# Nanobody substitutions against an ABM domain-containing protein

The site on this ABM domain-containing protein mixes chemistries. Its helices and strands present aromatic and aliphatic side chains among glutamates, lysines and amides, so a binder has to cover nonpolar surface without leaving buried polar groups unpaired.

Target: MFVKVYQYHIETGKEQEFIEIQEKAAEIYRKYVDFHTAYLKSNDDPTKWMEISWYGSEKIYEKSISIINEQKEIQELYKRFQSVLASDKHEISEENFSQIKEI

Starting nanobody (VHH): QVQLVETGGGLVQPGGSLRLSCTASGFTFSNYVMNWVRQAPGKGLEWLSGIQGDSGFTSYADSVKGRFTISRDNAKNTLYLQMNSLQPDDTAVYFCARSRSFIFSTSTNGLKYWGQGTQVTVSS

In silico complex, binder last:
């Protein structure tokens, strides 16, 4: 499986809006691709989040994301997502993996 | 097929300026975050700056903030980097790179499509 990992910081008090944005984005993604996402909140930094998504393959992801990117609603959700990032930590890190084994 | 071609590199004296261009084809340019990355001789990749397609939101690495300006012309499918106050340690190959999606990321690990790069040399 192709695994995409994002790491970012959510502004204190905006977690509910952040979750709503992610749920709406997932509704759009499901129209074009099968995927699974887990959201992790750091126990050491309450603003730090990790987003882990599983896709069938990199090829499946690349094909689906090219269609998804054209959706105006997903573009608007991304603008809203930027508004919930911590004001002093707007950086979003990304790393991509191949899942080798699950035990 | 995605293609990115950088131009505008060259030799410049310390304190000088250069403007890099990157011409894109094979995808809807305005839908993707575009980035500049550099690699100094014998060094790893350094993300410098990124710009969103529709909002114009920009971000810069601390090493270039205030000296470099990223911009884009979506009608011409062209990304730009204006580099001012160049120093000898800005000597590198400069790459244009496209993100995998329209989501802004400041890491080179998320960049899949790269140009071949253009050499910038800053020396007296």

All structures and binding changes here are computed predictions rather than measurements. Numbering runs sequentially along each chain and follows no antibody scheme. Each mutant is made from, and compared with, the best design so far, called the incumbent.

## N31S

Relative to the starting design, N31S makes the nanobody a better predicted binder. The start has no reliably modelled complex, whereas in the mutant, S31 of CDR1 rests against target N69 and hydrogen-bonds to it through the backbone. The shorter side chain may let the main chain approach. This mutant becomes the incumbent.

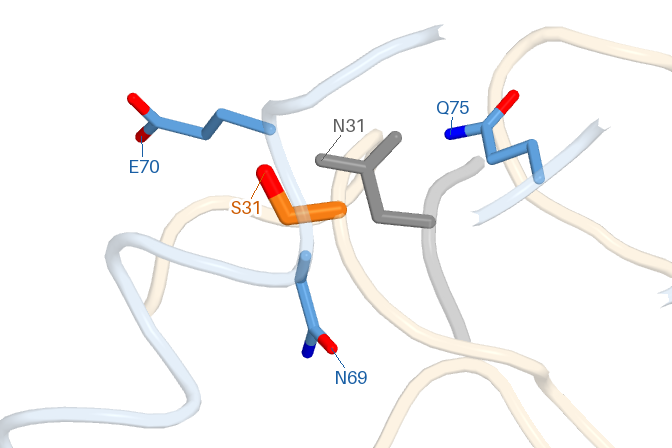
N31S, with the old side chain in gray, the new one in orange, and target N69, E70 and Q75 in blue. In every panel, a dashed line is a polar contact in that particular model; the text goes by what most predictions agree on, which may be fewer bonds.

## K112Y

It would seem that K112Y leaves predicted affinity far lower. K112 in CDR3 forms a salt bridge with target E58, and the mutant has no dependable placement on the target. Tyrosine cannot supply the positive charge, which is a likely cause. Lysine stays.

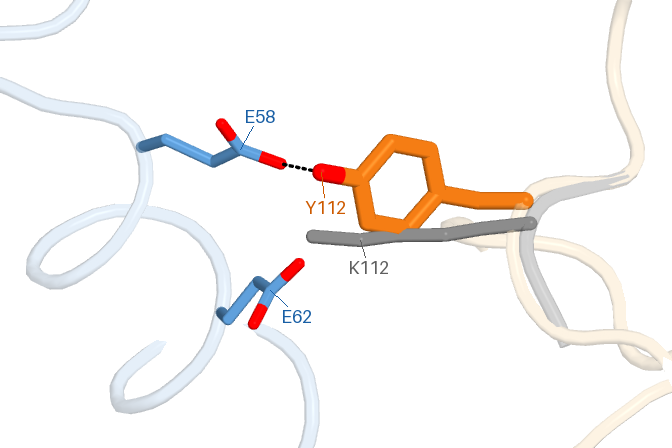
K112Y beside target E58 and E62.

## I103F

In the I103F mutant, modelled binding is greatly diminished. I103 in CDR3 lies against target Y6 and Y78; with phenylalanine, the binding mode becomes uncertain. Although a ring generally suits aromatic neighbours, the loop in this incumbent may be unable to accommodate one. The substitution is set aside.

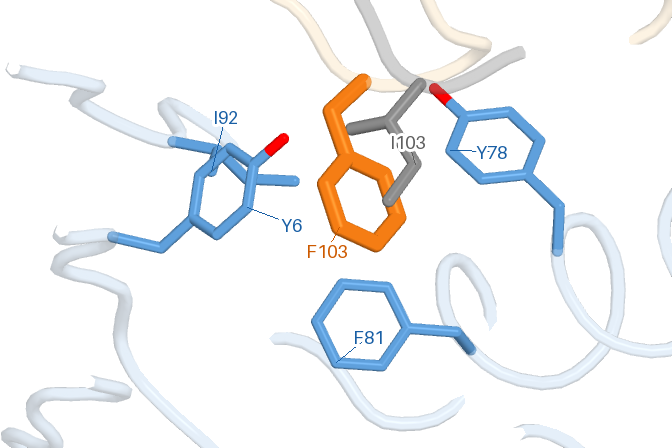
I103F among target Y6, Y78, F81 and I92.

## F104A

Predicted binding with F104A worsens sharply. F104 in CDR3 leans on target Y78 and makes a backbone hydrogen bond to it, while the mutant yields no convincing complex. Alanine retains the backbone groups, so the ring probably matters here for packing or for loop shape. F104 is kept.

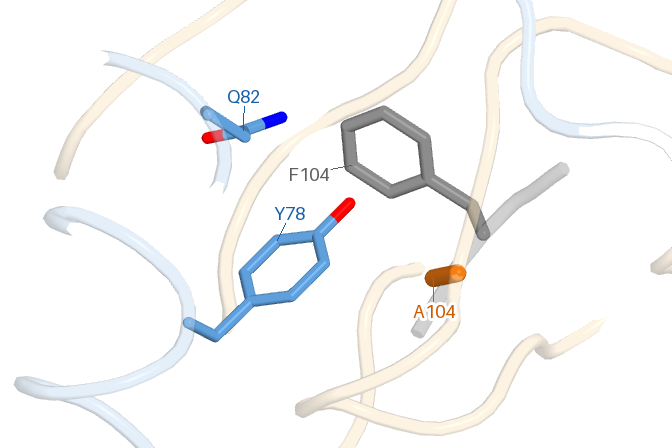
F104A near target Y78 and Q82.

## S31D

After S31D, computed binding deteriorates severely. Serine holds this part of CDR1 against target N69, but the aspartate mutant cannot be placed with confidence. A larger, negative side chain may be costly next to a helix that also carries target E70. Serine remains.

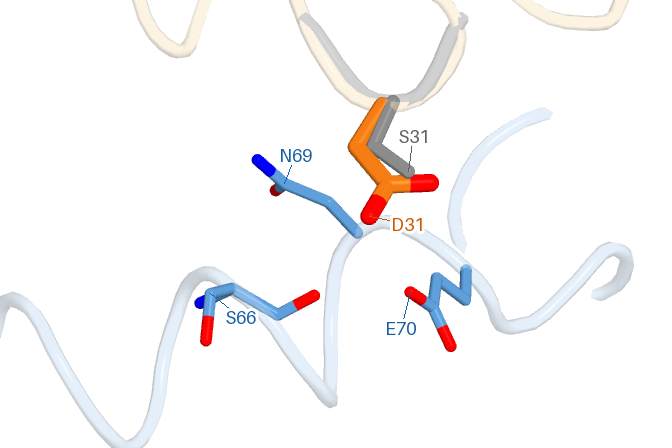
S31D laid onto the incumbent's pose, with target S66, N69 and E70.

## K112Q

Relative to the incumbent, K112Q makes the nanobody a far poorer predicted binder. Glutamine is long and polar but cannot reproduce this CDR3 lysine's salt bridge to target E58, and no clear binding mode emerges. Two very different neutral replacements now point to the charge as the important feature. K112 is retained.

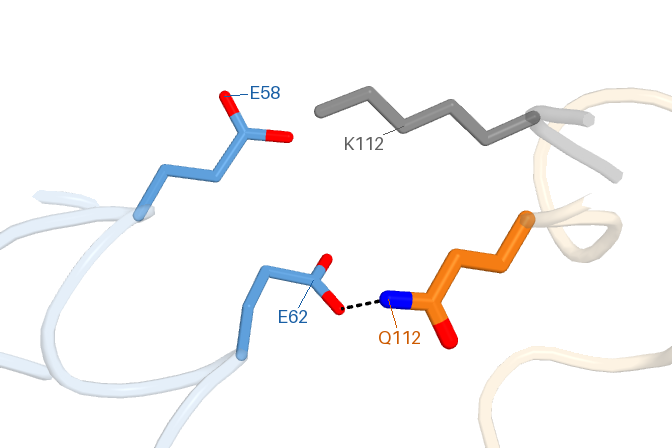
K112Q with target E58 and E62.

## S105F

S105F appears to leave expected affinity much lower. S105 in CDR3 only grazes target I92, S93 and E94, yet the mutant loses its well-defined placement. Light contact does not guarantee spare room, and a phenyl ring may crowd this stretch of the target. The incumbent stands.

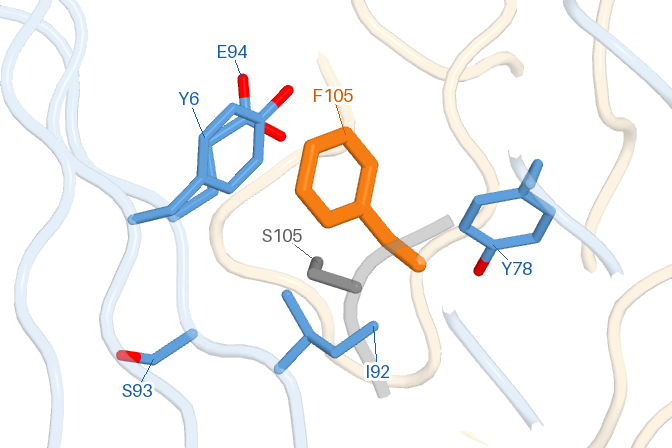
S105F overlaid on the incumbent's pose, near target I92, S93 and E94.

## S31I

In the S31I mutant, predicted binding is diminished. With no trustworthy complex, nothing can be seen to replace the contact between CDR1 and target N69. Serine outranks asparagine, aspartate and now isoleucine, which suggests that small size is valuable here. S31 stays.

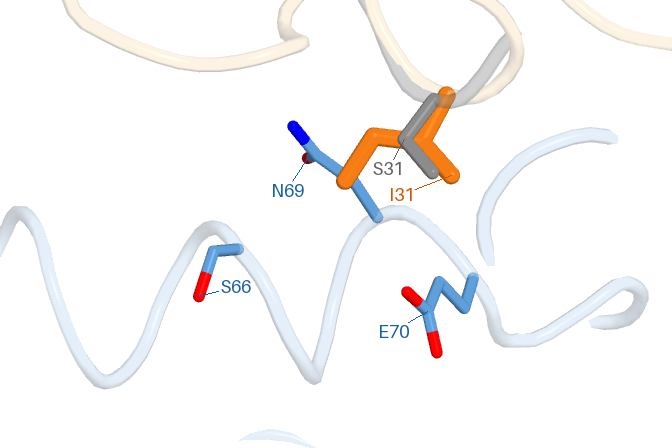
S31I laid onto the incumbent's pose, beside target S66, N69 and E70.

## S55F

Modelled binding with S55F worsens greatly. S55 in CDR2 brushes target Q75 and K79, and the mutant's position on the target is unresolved. This polar part of the helix probably offers a large hydrophobic ring little to settle into. Serine is kept.

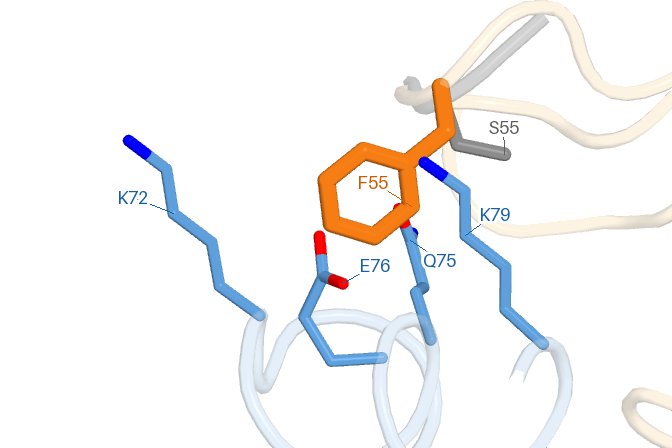
S55F superposed on the incumbent's pose, with target K72, Q75, E76 and K79.

## G110A

After G110A, predicted binding deteriorates steeply. G110 in CDR3 makes only slight contact with target E94 and N96, and the mutant has no reliable model of binding. The contacts alone do not explain so large a loss; the loop may need a backbone conformation that favors glycine. G110 remains.

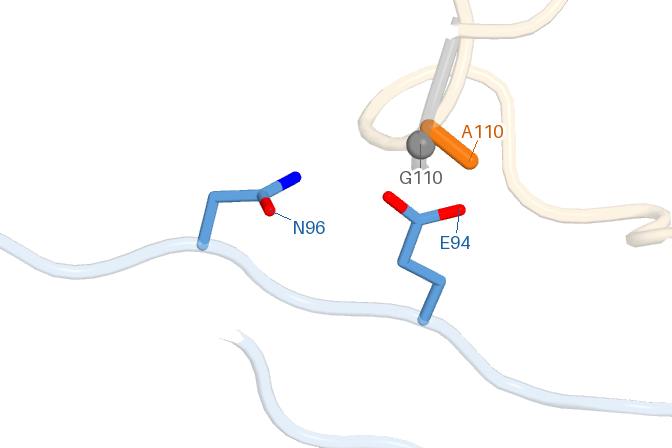
G110A next to target E94 and N96.

## F102D

Relative to the incumbent, F102D makes the nanobody a better predicted binder. F102 in CDR3 sits against target Y29, I74 and Y78, with a backbone hydrogen bond to target N69. Aspartate keeps only the Y78 contact.

The interface also shifts elsewhere. Binder D54 now meets target Q75, and target E62 gains packing from binder K112 and a hydrogen bond from binder Y113. Binder R98 loses its salt bridge to E62, and binder F104 gives up both its packing and its hydrogen bond with target Y78. Since local packing shrinks, the benefit may come from this wider rearrangement. The mutant, carrying N31S and F102D, becomes the incumbent.

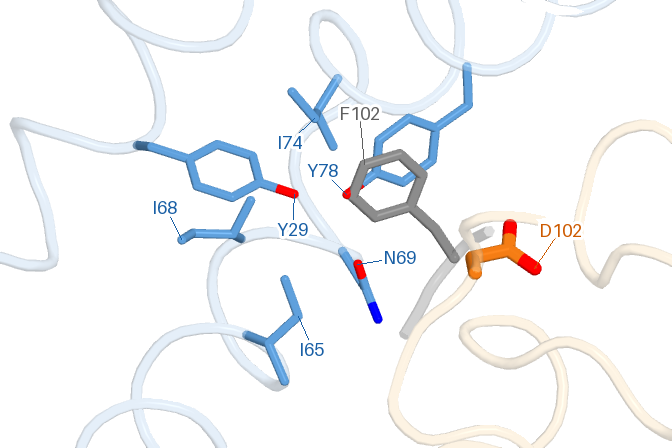
F102D among target Y29, N69, I74 and Y78.

## S105H

It would seem that S105H leaves computed affinity far lower. In the new incumbent, S105 of CDR3 touches target I92 and hydrogen-bonds to target E94. Histidine can also form hydrogen bonds, but gives no credible complex. Taken with S105F, this suggests that a ring is too bulky here. Serine stays.

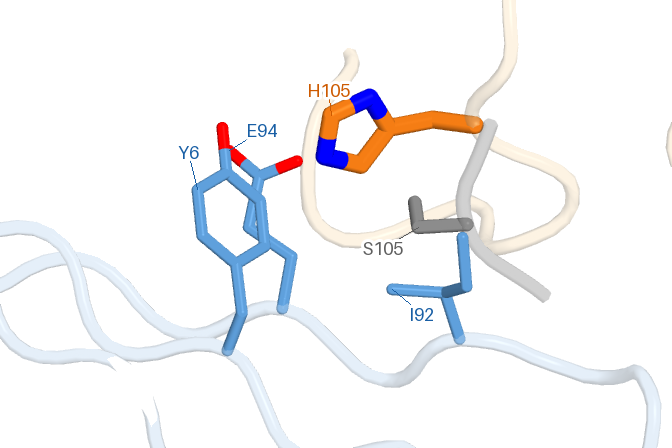
S105H with target Y6, I92 and E94.

## T106I

In the T106I mutant, expected binding is strongly diminished. T106 in CDR3 pairs backbone to backbone with target I92, and its hydroxyl also bonds to that residue's main chain. Isoleucine preserves the branching but lacks the hydroxyl, a plausible reason why the mutant finds no settled position. Threonine is retained.

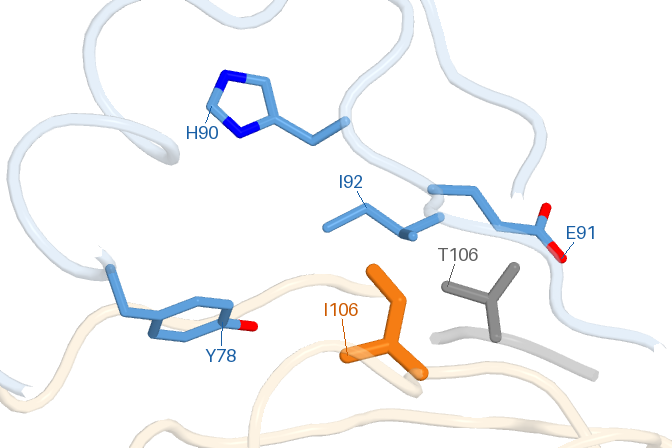
T106I near target H90, E91 and I92.

## N109Y

Predicted binding with N109Y worsens drastically. N109 in CDR3 skims target E94, E95 and N96, and the mutant cannot be reliably positioned. Such faint contacts explain little, though tyrosine may be too large to fit alongside the strand. The incumbent is unchanged.

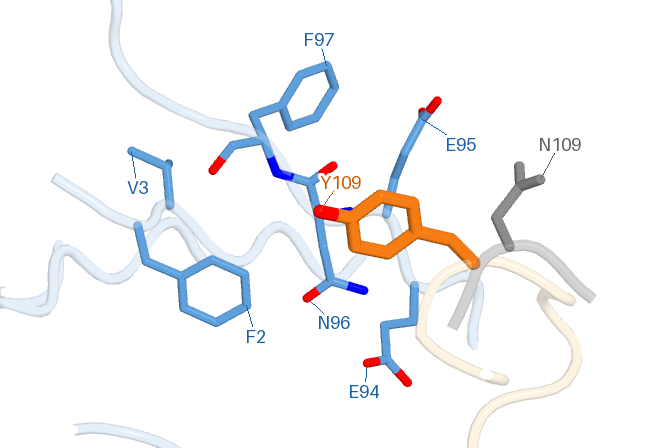
N109Y laid onto the incumbent's pose, with target F2, E94, E95 and N96.

## D102L

After D102L, modelled binding deteriorates. Leucine keeps this CDR3 position against target Y78 and also reaches target N69 and Q75. In CDR1, S31 trades its backbone hydrogen bond to N69 for a hydrogen bond to Q75, while Y32 gains packing and a hydrogen bond with N69. Binder D54 loses contact with target Q75, as does binder R100 with target N96.

Leucine and phenylalanine both touch more of the target than aspartate does, yet both rank below it. A hydrophobic side chain here may seat the rest of the nanobody less well. D102 stays.

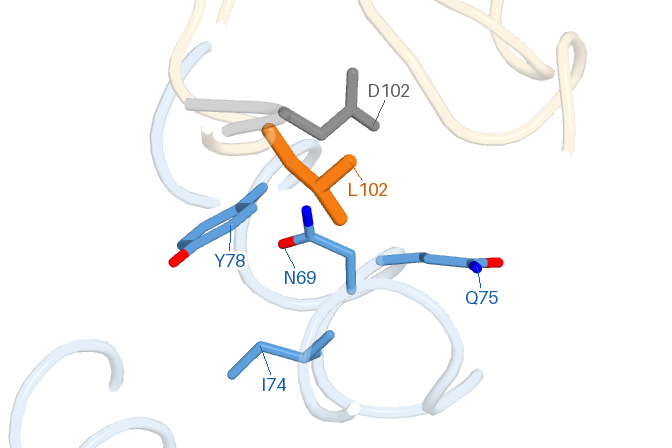
D102L beside target N69, I74, Q75 and Y78.

## I103D

Relative to the incumbent, I103D makes the nanobody a much poorer predicted binder. Isoleucine at this CDR3 position covers target Y6 and Y78, whereas aspartate leaves the complex ill defined. Losing nonpolar contact and stripping water from a carboxylate are both likely costs. The substitution is not carried forward.

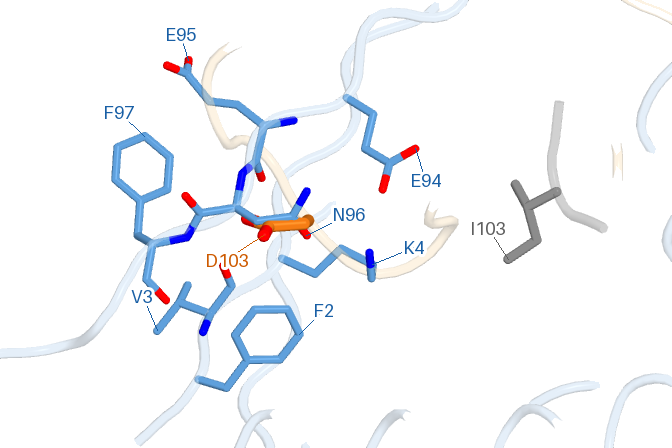
I103D overlaid on the incumbent's pose, with target F2, K4, E94 and N96.

## I103F alongside D102

On this incumbent, I103F appears to leave predicted affinity far higher. The CDR3 phenylalanine keeps isoleucine's contacts with target Y6 and Y78 and extends to target F81 and I92, apparently filling a hydrophobic patch more completely. Binder D102 gains contact with target N69, while binder K112 loses its packing against target E62.

The earlier I103F mutant differs from this one only in having F102, so the effect of the ring depends on its neighbour. Consecutive phenylalanines at binder positions 102 to 104 may crowd one another or distort the loop. This mutant becomes the incumbent.

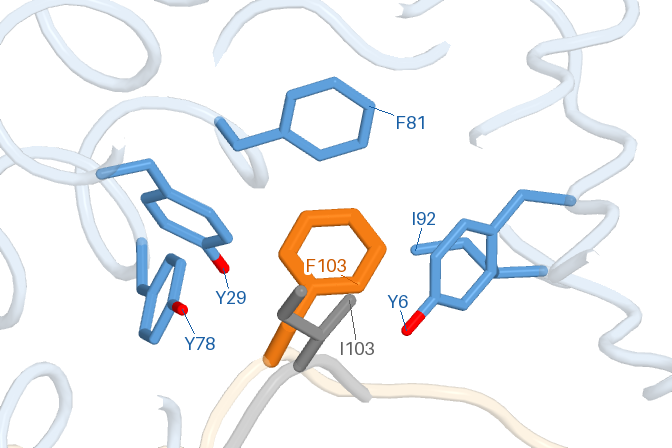
I103F among target Y6, Y29, Y78, F81 and I92.

## F103N

In the F103N mutant, computed binding is greatly diminished. The CDR3 ring spans target Y6, Y78, F81 and I92, and with asparagine no dependable complex forms in the prediction. A short polar amide probably cannot cover this surface, in line with the aspartate result. F103 is kept.

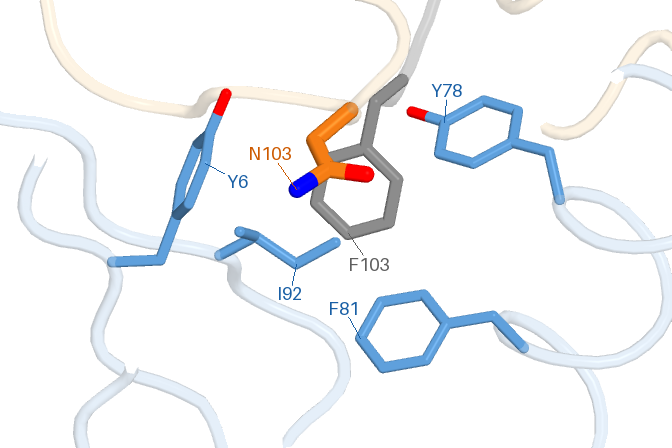
F103N with target Y6, Y78, F81 and I92.

## N31S, F102D and I103F together

The top-ranked design carries these three substitutions and is predicted to bind far better than the start, with a confidently modelled interface.

Final nanobody: QVQLVETGGGLVQPGGSLRLSCTASGFTFSSYVMNWVRQAPGKGLEWLSGIQGDSGFTSYADSVKGRFTISRDNAKNTLYLQMNSLQPDDTAVYFCARSRSDFFSTSTNGLKYWGQGTQVTVSS

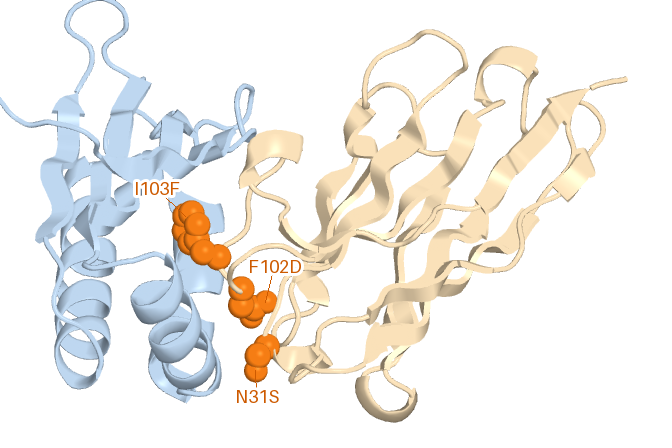
The final complex, with the target in pale blue, the nanobody in pale orange, and the side chains changed by N31S, F102D and I103F as orange spheres.

## What the target wants from a binder

The predictions favor an interface led by CDR3, with an aromatic ring at binder position 103 set against target Y6, Y78, F81 and I92. That ring helps beside D102 and hurts beside F102, so the two positions are best chosen together.

Around this centre, they favor small polar side chains. Binder S105 hydrogen-bonds to target E94, binder T106 to the backbone of target I92, and binder S31 through its own backbone to target N69. A positive charge at binder position 112 pairs with target E58 and E62 in the final model.

That model includes further contacts that no substitution tests. Binder R100 forms a salt bridge with target E58, although it lies near the like charge of target K4. Binder S107 bonds to the backbone of target E94, and binder D54, F57 and S101 rest on target Q75, Q82 and I65, respectively.

On the binder, the predictions disfavor neutral replacements at 112, short polar residues at 103, hydrophobic ones at 102, and loss of the hydroxyl at 106. Removing the ring at 104 is also costly, at least alongside F102. Added bulk fares poorly at 31, 55, 105, 109 and 110, even where the existing residue makes only light contact with the target.